Side-chain recognition in an antibody Fv designed against glutaredoxin-3

The starting design is an antibody Fv that sits across a helix and the neighbouring loops of glutaredoxin-3 from Enterobacterales. All structures and outcomes here are computed predictions, and none has been measured.

Target sequence: MANIEIYTKATCPFCHRAKALLNSKGAAFSEIAIDGDNVKREAMIARSGRTTVPQIFIDGPTYWRL

Starting design: VH: QVQLVQSGAEVKKPGSSVKVSCKASGYTFTNSPINWVRQAPGQGLEYLGIIAFHSGITNYNEKFKGRVTITADKSTSTAYMELSSLRSEDTAVYYCARLYYDDDYDDGPFDVWGQGTMVTVSS VL: DVVMTQSPLSLPVTLGQPASISCRSSQSLVDFNGDNLLYWFQQRPGQSPRRLIYQASNRSSGVPDRFSGSGSGTDFTLKISRVEAEDVGVYYCMQGLQMPVTFGQGTKLEIK

The two are predicted to dock like this:
């Protein structure tokens, strides 16, 4: 079973849509909210090379776009 | 004033290692990971990797996997890049550059660059 | 890796005339939010690179309005409406969508 992690913000419409898509397919995922959390935000940026949410990673060190 | 100040030029023999420092000042670097980029003489730009200061998470260009190590000391606001098993083709200027993030703006990569560090690898 | 291809590689321009540099990517640079993660840098002789344009079309702080970026997907353009002597240098495009970050070969702008 694939390990899915999604980085999100509370005010992110695409984040809500991405989670809804994953839920509709029965995919289990871990949500990492970066709101007010500079450590999680910095980690997302280093893993993806991007500053924007959502960022989705499948099976750990590799990320996938939906 | 935002600044990235790098260590001085180095001359190295093949097979050795080099460690370049990049000290950040004038901003709160918790949201602004440091990236490393190099430029061989008369050539273009080539990405090495990135470090997140707090988590220590790194992401390296596969081309340099096993030879590059990027570290940080958050108490001194300094990032380091170490390249091992040096070859003549590693002769280049090595730059650090920040990836800036602001909740109000998504400016993204490399808004501020260090002055560069010349590393010459020769017999 | 995403391949970034610039043209021309050498661009002689008369002072006061416009200049245009093309950048093409081997893959779409559009992220999940619809933003084009394409960046332009200027490197003056003997200096570090300086970011001119982020996300295809936004000027970085302190960049003159004679510089503009356009394009989407795989095809992007940097324009200088009137070239000045200080614009001499090498211009690079860069993609920030996929690791590793990759750059175009550079376009050397010279005053003729």
């Amino acid at each position: 079973m694939a390990n899915i992690e999604i980085y999100t913000k509370a005010t992110c419409p695409f984040c809500h849509r991405a989670k809804a898509l994953l839920n509709s397919k029965g995919a289990a995922f871990s949500e990492i909210a970066i709101d007010g959390d500079n450590v999680k935000r910095e980690a997302m940026i280093a893993r993806s090379g991007r500053t924007t949410v959502p960022q989705i990673f499948i099976d750990g060190p590799t990320y996938w776009r939906l | 004033q935002v600044q990235l100040v790098q260590s001085g030029a180095e001359v190295k023999k093949p097979g050795s290692s080099v460690k370049v420092s990049c000290k950040a000042s004038g901003y709160t670097f918790t949201n602004s990971p440091i990236n490393w980029v190099r430029q061989a003489p008369g050539q273009g730009l080539e990405y090495l990797g990135i470090i997140a200061f707090h988590s220590g998470i790194t992401n390296y260009n596969e081309k340099f996997k096993g030879r590059v190590t990027i570290t940080a000391d958050k108490s001194t606001s300094t990032a380091y890049m170490e390249l091992s098993s040096l070859r003549s083709e590693d002769t280049a200027v090595y730059y650090c550059a920040r990836l800036y993030y602001d909740d109000d703006y998504d400016d993204g990569p490399f808004d501020v660059w260090g002055q560069g560090t010349m590393v010459t690898v020769s017999s | 890796d995403v391949v970034m291809t610039q043209s021309p590689l050498s661009l002689p321009v008369t002072l006061g005339q416009p200049a245009s540099i093309s950048c093409r990517s081997s893959q779409s640079l559009v992220d999940f939010n619809g933003d084009n993660l394409l960046y332009w840098f200027q490197q003056r002789p003997g200096q570090s690179p300086r970011r001119l344009i982020y996300q295809a079309s936004n000027r970085s702080s302190g960049v003159p309005d004679r510089f503009s970026g356009s394009g989407s997907g795989t095809d992007f353009t940097l324009k200088i409406s009137r070239v000045e002597a200080e614009d001499v240098g090498v211009y690079y495009c860069m993609q920030g969508l996929q690791m590793p970050v990759t750059f175009g070969q550079g376009t050397k702008l010279e005053i003729k």

The prefixes H: and L: mark the binder's heavy and light chains, each numbered sequentially; target residues have no prefix. CDR-H2 lies along the helix bearing E42, A43 and A46, with H:N59 hydrogen-bonded to the A46 backbone. CDR-H3 covers R41, I45, T51 and T52. In the light chain, L:F32 and L:N33 meet the surface around F14, L:L37 rests on R50, and L:M99 touches S48.

Trial 1. H:F53A with H:H54L increases predicted affinity over the starting design, and the variant becomes the current lead. H:A53 gives up a backbone hydrogen bond to E42, while H:L54 keeps its own and also reaches N38. Elsewhere, H:S55 gains contact with E42 and L:Q98 with Y63. Leucine may fit the helix better than histidine, but the substitutions are not tested separately.

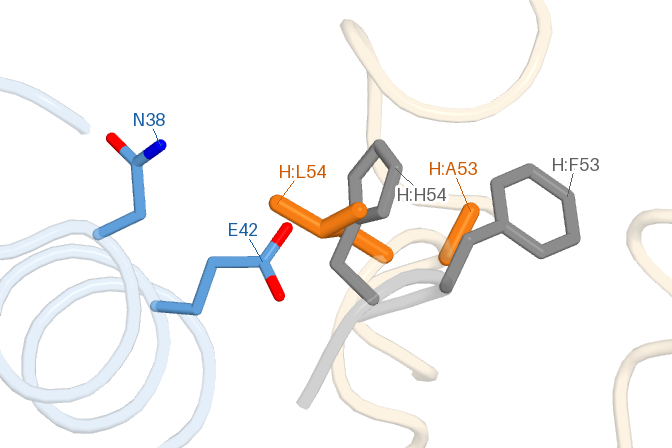
H:H54L and H:F53A beside N38 and E42, with the old binder laid onto the new pose, old side chains gray, new ones orange and target residues blue. Each close-up shows one of several predicted models, with close polar atoms joined by dashes; the text follows the consensus of the predictions, so the two can differ.

Trial 2. H:L99V with H:Y100N is predicted to destabilize the complex greatly, and both are dropped. In the current lead, H:L99 lies against T51, which H:Y100 only grazes. The variant cannot be placed reliably, so its contacts are unknown. Shrinking two adjacent side chains may deprive CDR-H3 of support.

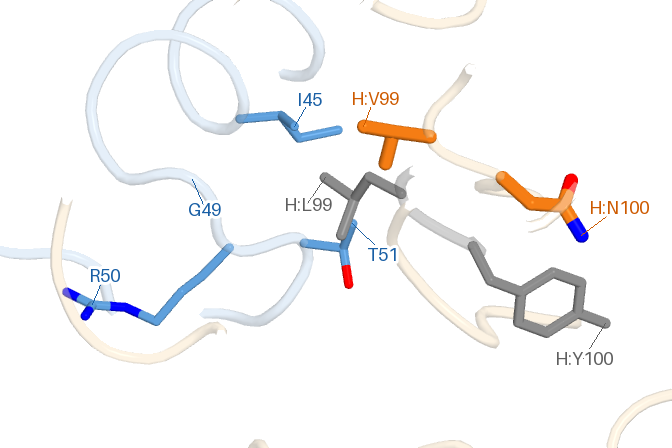
H:L99V and H:Y100N near I45, G49, R50 and T51.

Trial 3. The combination of H:I57L and H:D106G underperforms in silico and is set aside. H:L57 covers E42 and A43 as isoleucine does, but H:G106 loses the aspartate's hydrogen bond to T51 and its contact with T52. Glycine, which may also loosen the loop, seems the likelier cause.

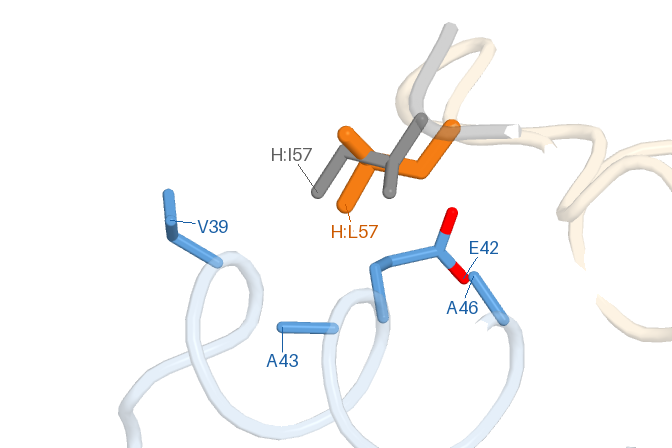
H:I57L beside V39, E42, A43 and A46.

Trial 4. With H:L54I and H:Y101I, predicted affinity decreases sharply, and the current lead stands. The original leucine meets N38 and E42, and the tyrosine meets T51; the variant has no dependable pose. Branching close to the backbone or losing the aromatic ring could each spoil the fit.

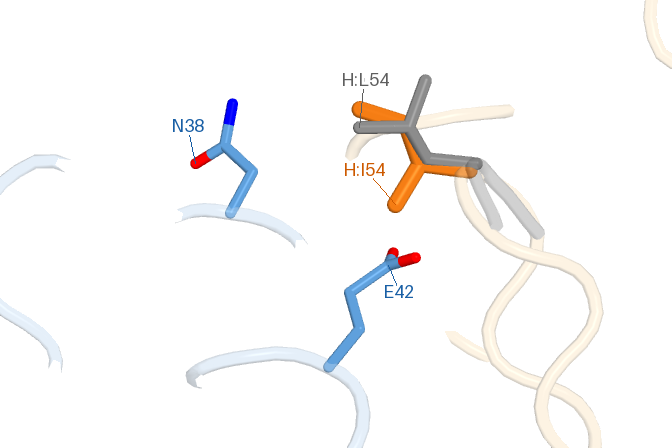
H:L54I near N38 and E42, with the variant laid onto the earlier design's pose.

Trial 5. H:P33A outperforms the current lead by a wide margin in silico and is carried forward. Proline in CDR-H1 presses against I45, whereas alanine scarcely reaches it. H:Y101 now contacts I45 and hydrogen-bonds to E42, and the L:G96 backbone bonds to R50, although L:D31 loses its salt bridge there. The smaller, less constrained residue plausibly lets neighbouring loops settle against the helix.

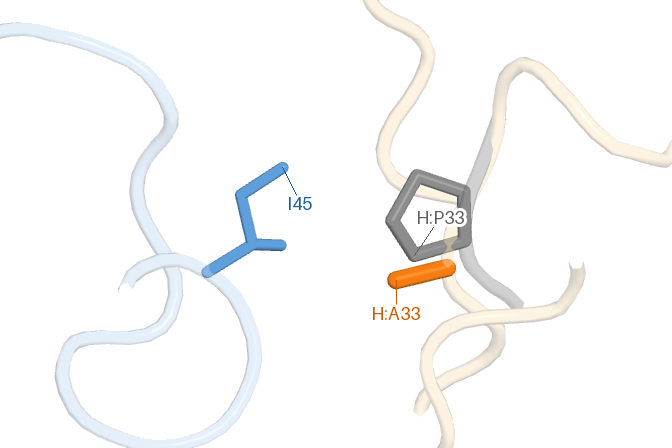
H:P33A beside I45.

Trial 6. Pairing H:T30I with L:M99T greatly decreases predicted affinity, so neither is kept. H:I30 only brushes E42, from a position that previously makes no stable contact. In CDR-L3, threonine trades methionine's packing against S48 and G49 for a hydrogen bond to the R47 backbone, and light-chain contacts with Y63 and R65 are lost. A short, branched side chain may suit this loop poorly, though H:I30 could share responsibility.

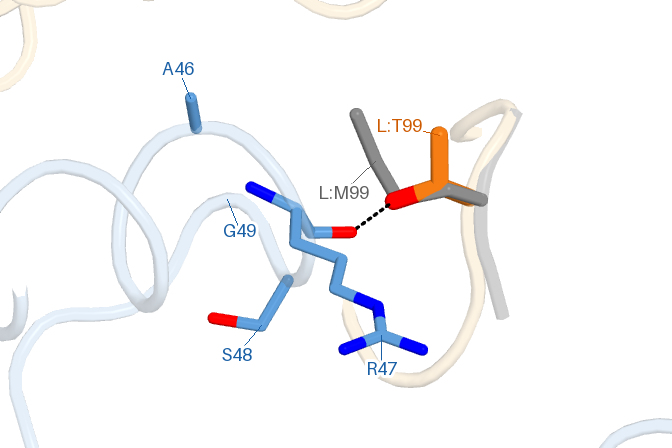
L:M99T beside A46, R47, S48 and G49.

Trial 7. H:L54V and H:N59I together are predicted to destabilize the complex severely and are discarded. They shorten the leucine lying on N38 and E42 and remove the amide that bonds to the backbone of A46 and R47. Either loss could matter, but no trustworthy pose emerges to distinguish them.

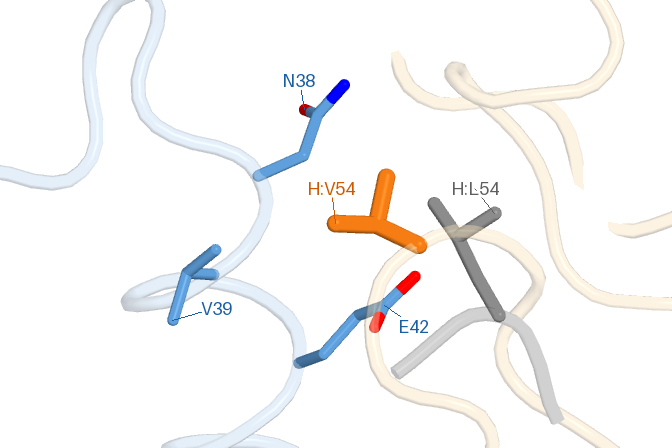
H:L54V near N38, V39 and E42.

Trial 8. H:P109Y leaves predicted affinity essentially unchanged and is not adopted. Proline and tyrosine alike make only glancing contact with G49, suggesting that this CDR-H3 position accepts a large ring without putting it to use.

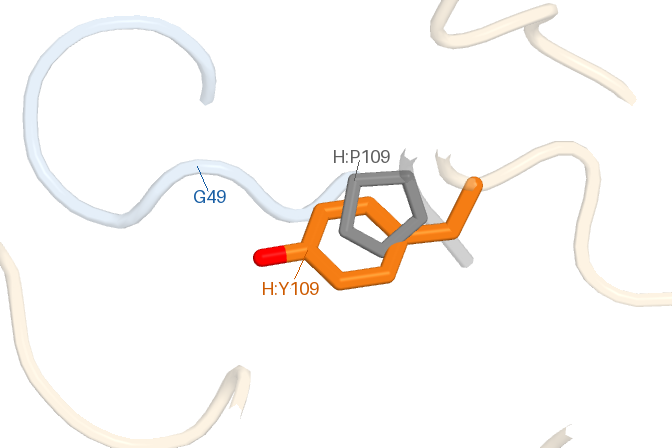
H:P109Y near G49.

Trial 9. A variant carrying H:A33L and L:Q98Y underperforms heavily in silico, leaving the current lead in place. H:L33 reaches I45 and A46, but H:I50 loses contact with A46, and H:S55 and H:I57 cease packing against E42. L:Y98 leans on R65 in place of glutamine's hydrogen bond and packing with Y63. Bulk at H:33 may displace CDR-H2, consistent with alanine's advantage over proline, although leucine's effect is not isolated.

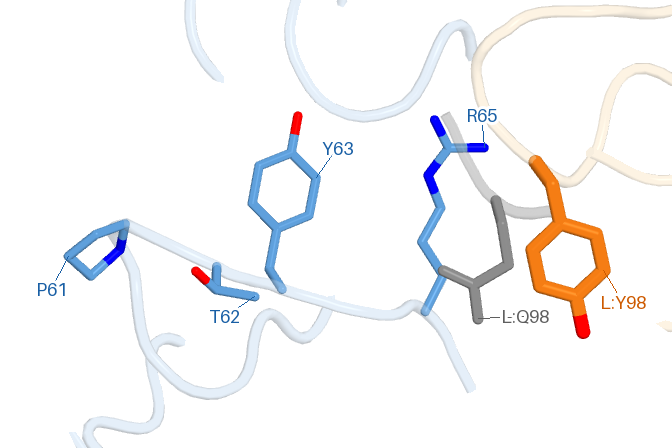
L:Q98Y beside P61, T62, Y63 and R65.

Trial 10. H:I50L with H:T58M performs about as well as the current lead in silico, and the lead is retained. Either isomer at H:50 rests on A46, while H:58 stays at the fringe of that residue. Both substitutions appear to be tolerated.

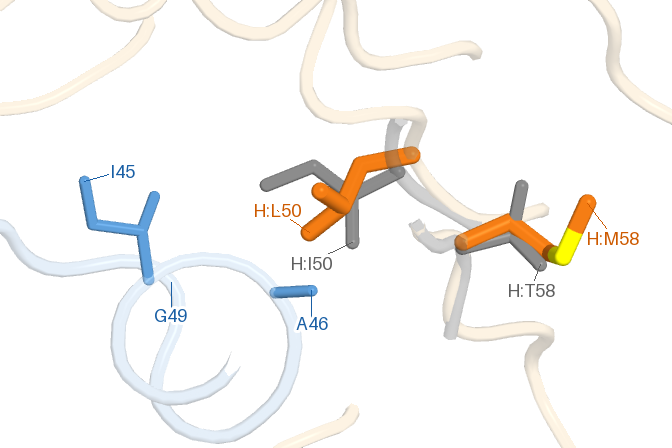
H:I50L and H:T58M near I45, A46 and G49.

Trial 11. H:D106P and L:L37V together are predicted to stabilize the complex, and both enter the current lead. Proline exchanges the aspartate's hydrogen bond and packing with T51 for contact with T52, while L:V37 stays against R50. The H:A53 backbone bonds to E42, and H:Y101 spreads over R41 and E42. Proline may hold CDR-H3 in a useful shape where glycine would not, but the valine may also contribute.

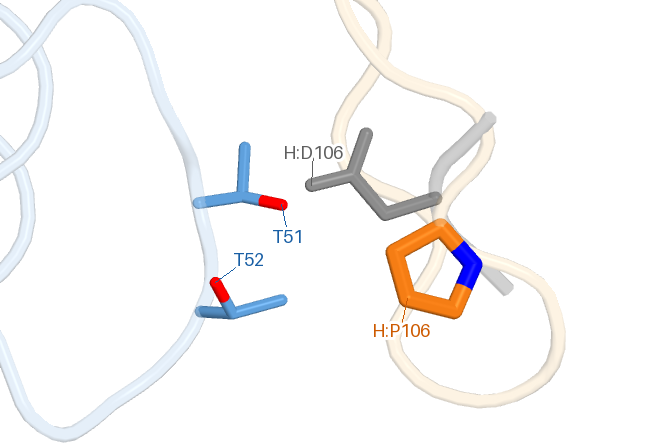
H:D106P beside T51 and T52.

Trial 12. After H:T58D and L:M99Q, predicted affinity is about the same, and neither is taken forward. H:58 remains marginal to A46. L:Q99 keeps methionine's contact with S48 but not G49, so a long, unbranched side chain may be adequate here even when polar.

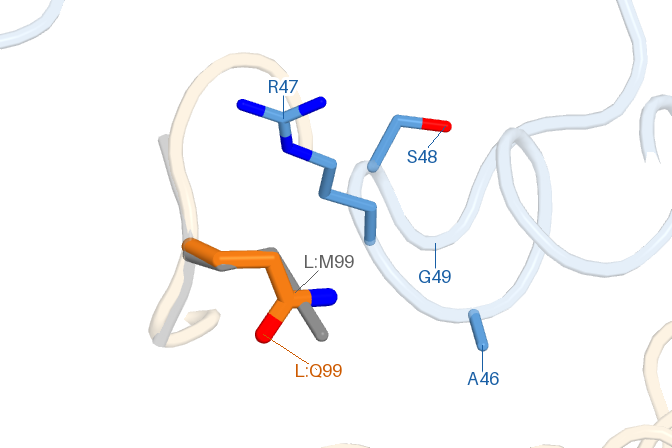
L:M99Q beside A46, R47, S48 and G49.

Trial 13. H:N59V decreases predicted affinity and is not kept. Valine touches A46 and R47, but its side chain cannot reproduce asparagine's hydrogen bonds to their backbone. Bonds from L:Q27 to R65 and from L:Q98 to Y63 also disappear. This single substitution suggests that nonpolar contact is a poor replacement for an amide matched to exposed backbone.

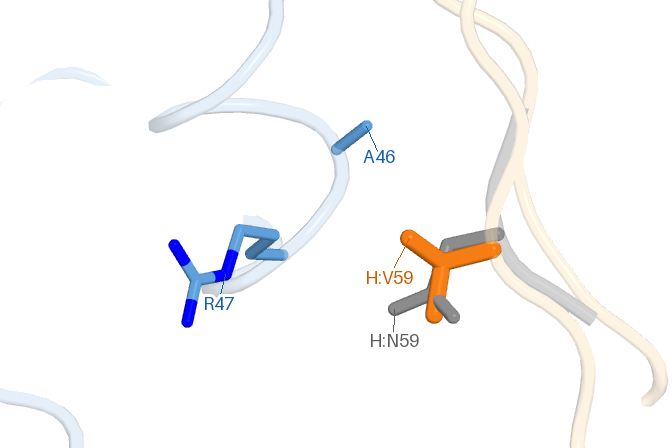
H:N59V beside A46 and R47.

Trial 14. H:S55T with L:Q98R is predicted to leave the complex about equally stable, so the current lead stays. Threonine preserves serine's hydrogen bonds to E42 and adds contact with V39. Arginine loses glutamine's hold on Y63 and finds no lasting partner. The effects may both be small, or they may cancel.

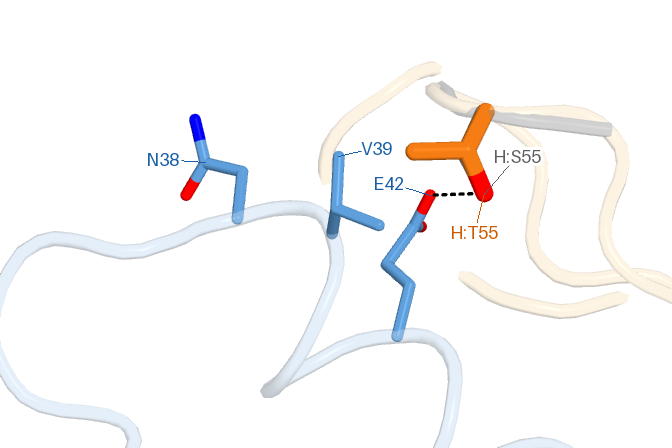
H:S55T near N38, V39 and E42.

Trial 15. Combining H:A52L with L:L97I decreases predicted affinity steeply, and the pair is dropped. Where alanine sits against E42, leucine also reaches I45 and W64, and the Fv shifts. H:I50 loses A46, and H:S55 and H:I57 lose their packing with E42. L:I97 gives up leucine's contacts with Y63 and R65 and merely skims R50. Crowding at H:52 may drive the shift, though the light-chain substitution cannot be excluded.

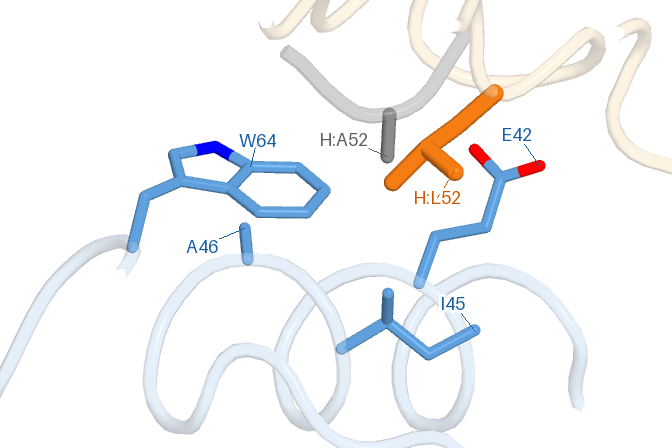
H:A52L among E42, I45, A46 and W64.

Trial 16. H:N59R with L:M99L underperforms in silico, and the current lead is unchanged. L:L99 preserves contact with S48 and G49. H:R59 forfeits the backbone hydrogen bonds to A46 and R47 and brings a positive charge close to R47, making it the more probable liability.

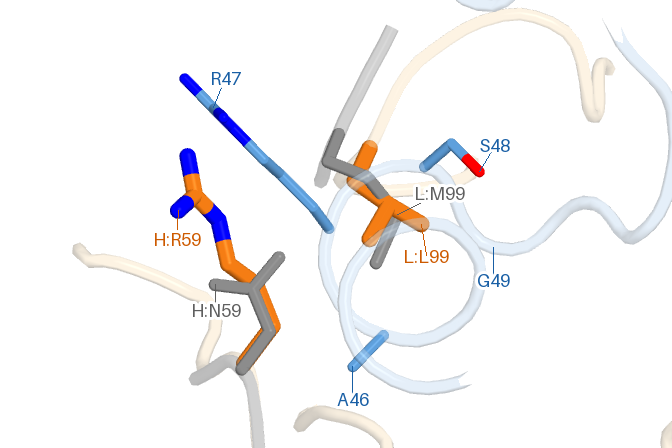
L:M99L and H:N59R beside A46, R47, S48 and G49.

The best design of the series comes from trial 11 and carries H:P33A, H:F53A, H:H54L, H:D106P and L:L37V. It far outperforms the starting design in silico, and its interface is modelled with confidence.

Final design: VH: QVQLVQSGAEVKKPGSSVKVSCKASGYTFTNSAINWVRQAPGQGLEYLGIIAALSGITNYNEKFKGRVTITADKSTSTAYMELSSLRSEDTAVYYCARLYYDDDYPDGPFDVWGQGTMVTVSS VL: DVVMTQSPLSLPVTLGQPASISCRSSQSLVDFNGDNVLYWFQQRPGQSPRRLIYQASNRSSGVPDRFSGSGSGTDFTLKISRVEAEDVGVYYCMQGLQMPVTFGQGTKLEIK

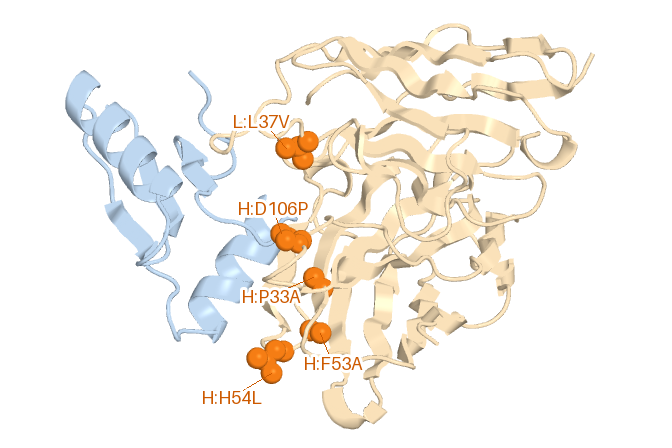
The whole final complex, with the target pale blue, the binder pale orange and the side chains that differ from the start as orange spheres.

The predictions favor a binder that fits closely along the helix from N38 to S48. E42 is the focus, accepting hydrogen bonds from the backbone of H:53 to H:55 and from the hydroxyls of H:S55 and H:Y101. The clearest preferences, each supported by a single substitution, are for a small residue at H:33, facing I45, and asparagine at H:59, facing the backbone of A46 and R47.

Paired substitutions point more tentatively to alanine at H:52, leucine at H:54 and H:99, tyrosine at H:101, proline at H:106 together with valine at L:37, and a long side chain at L:99. In the final model, H:D103 and L:D31 supply acidic partners for R41 and R50, while the ring of L:F32 lies against A18, L21, I56 and W64; these positions are not varied. H:58 and H:109 tolerate the changes tried without evident benefit.

The predictions argue against bulk at H:33 or H:52, β-branched residues at H:54 or L:99, glycine at H:106, and hydrophobic or positively charged side chains at H:59. They favor side chains that preserve the fit of their neighbours over those that add contacts at the neighbours' expense.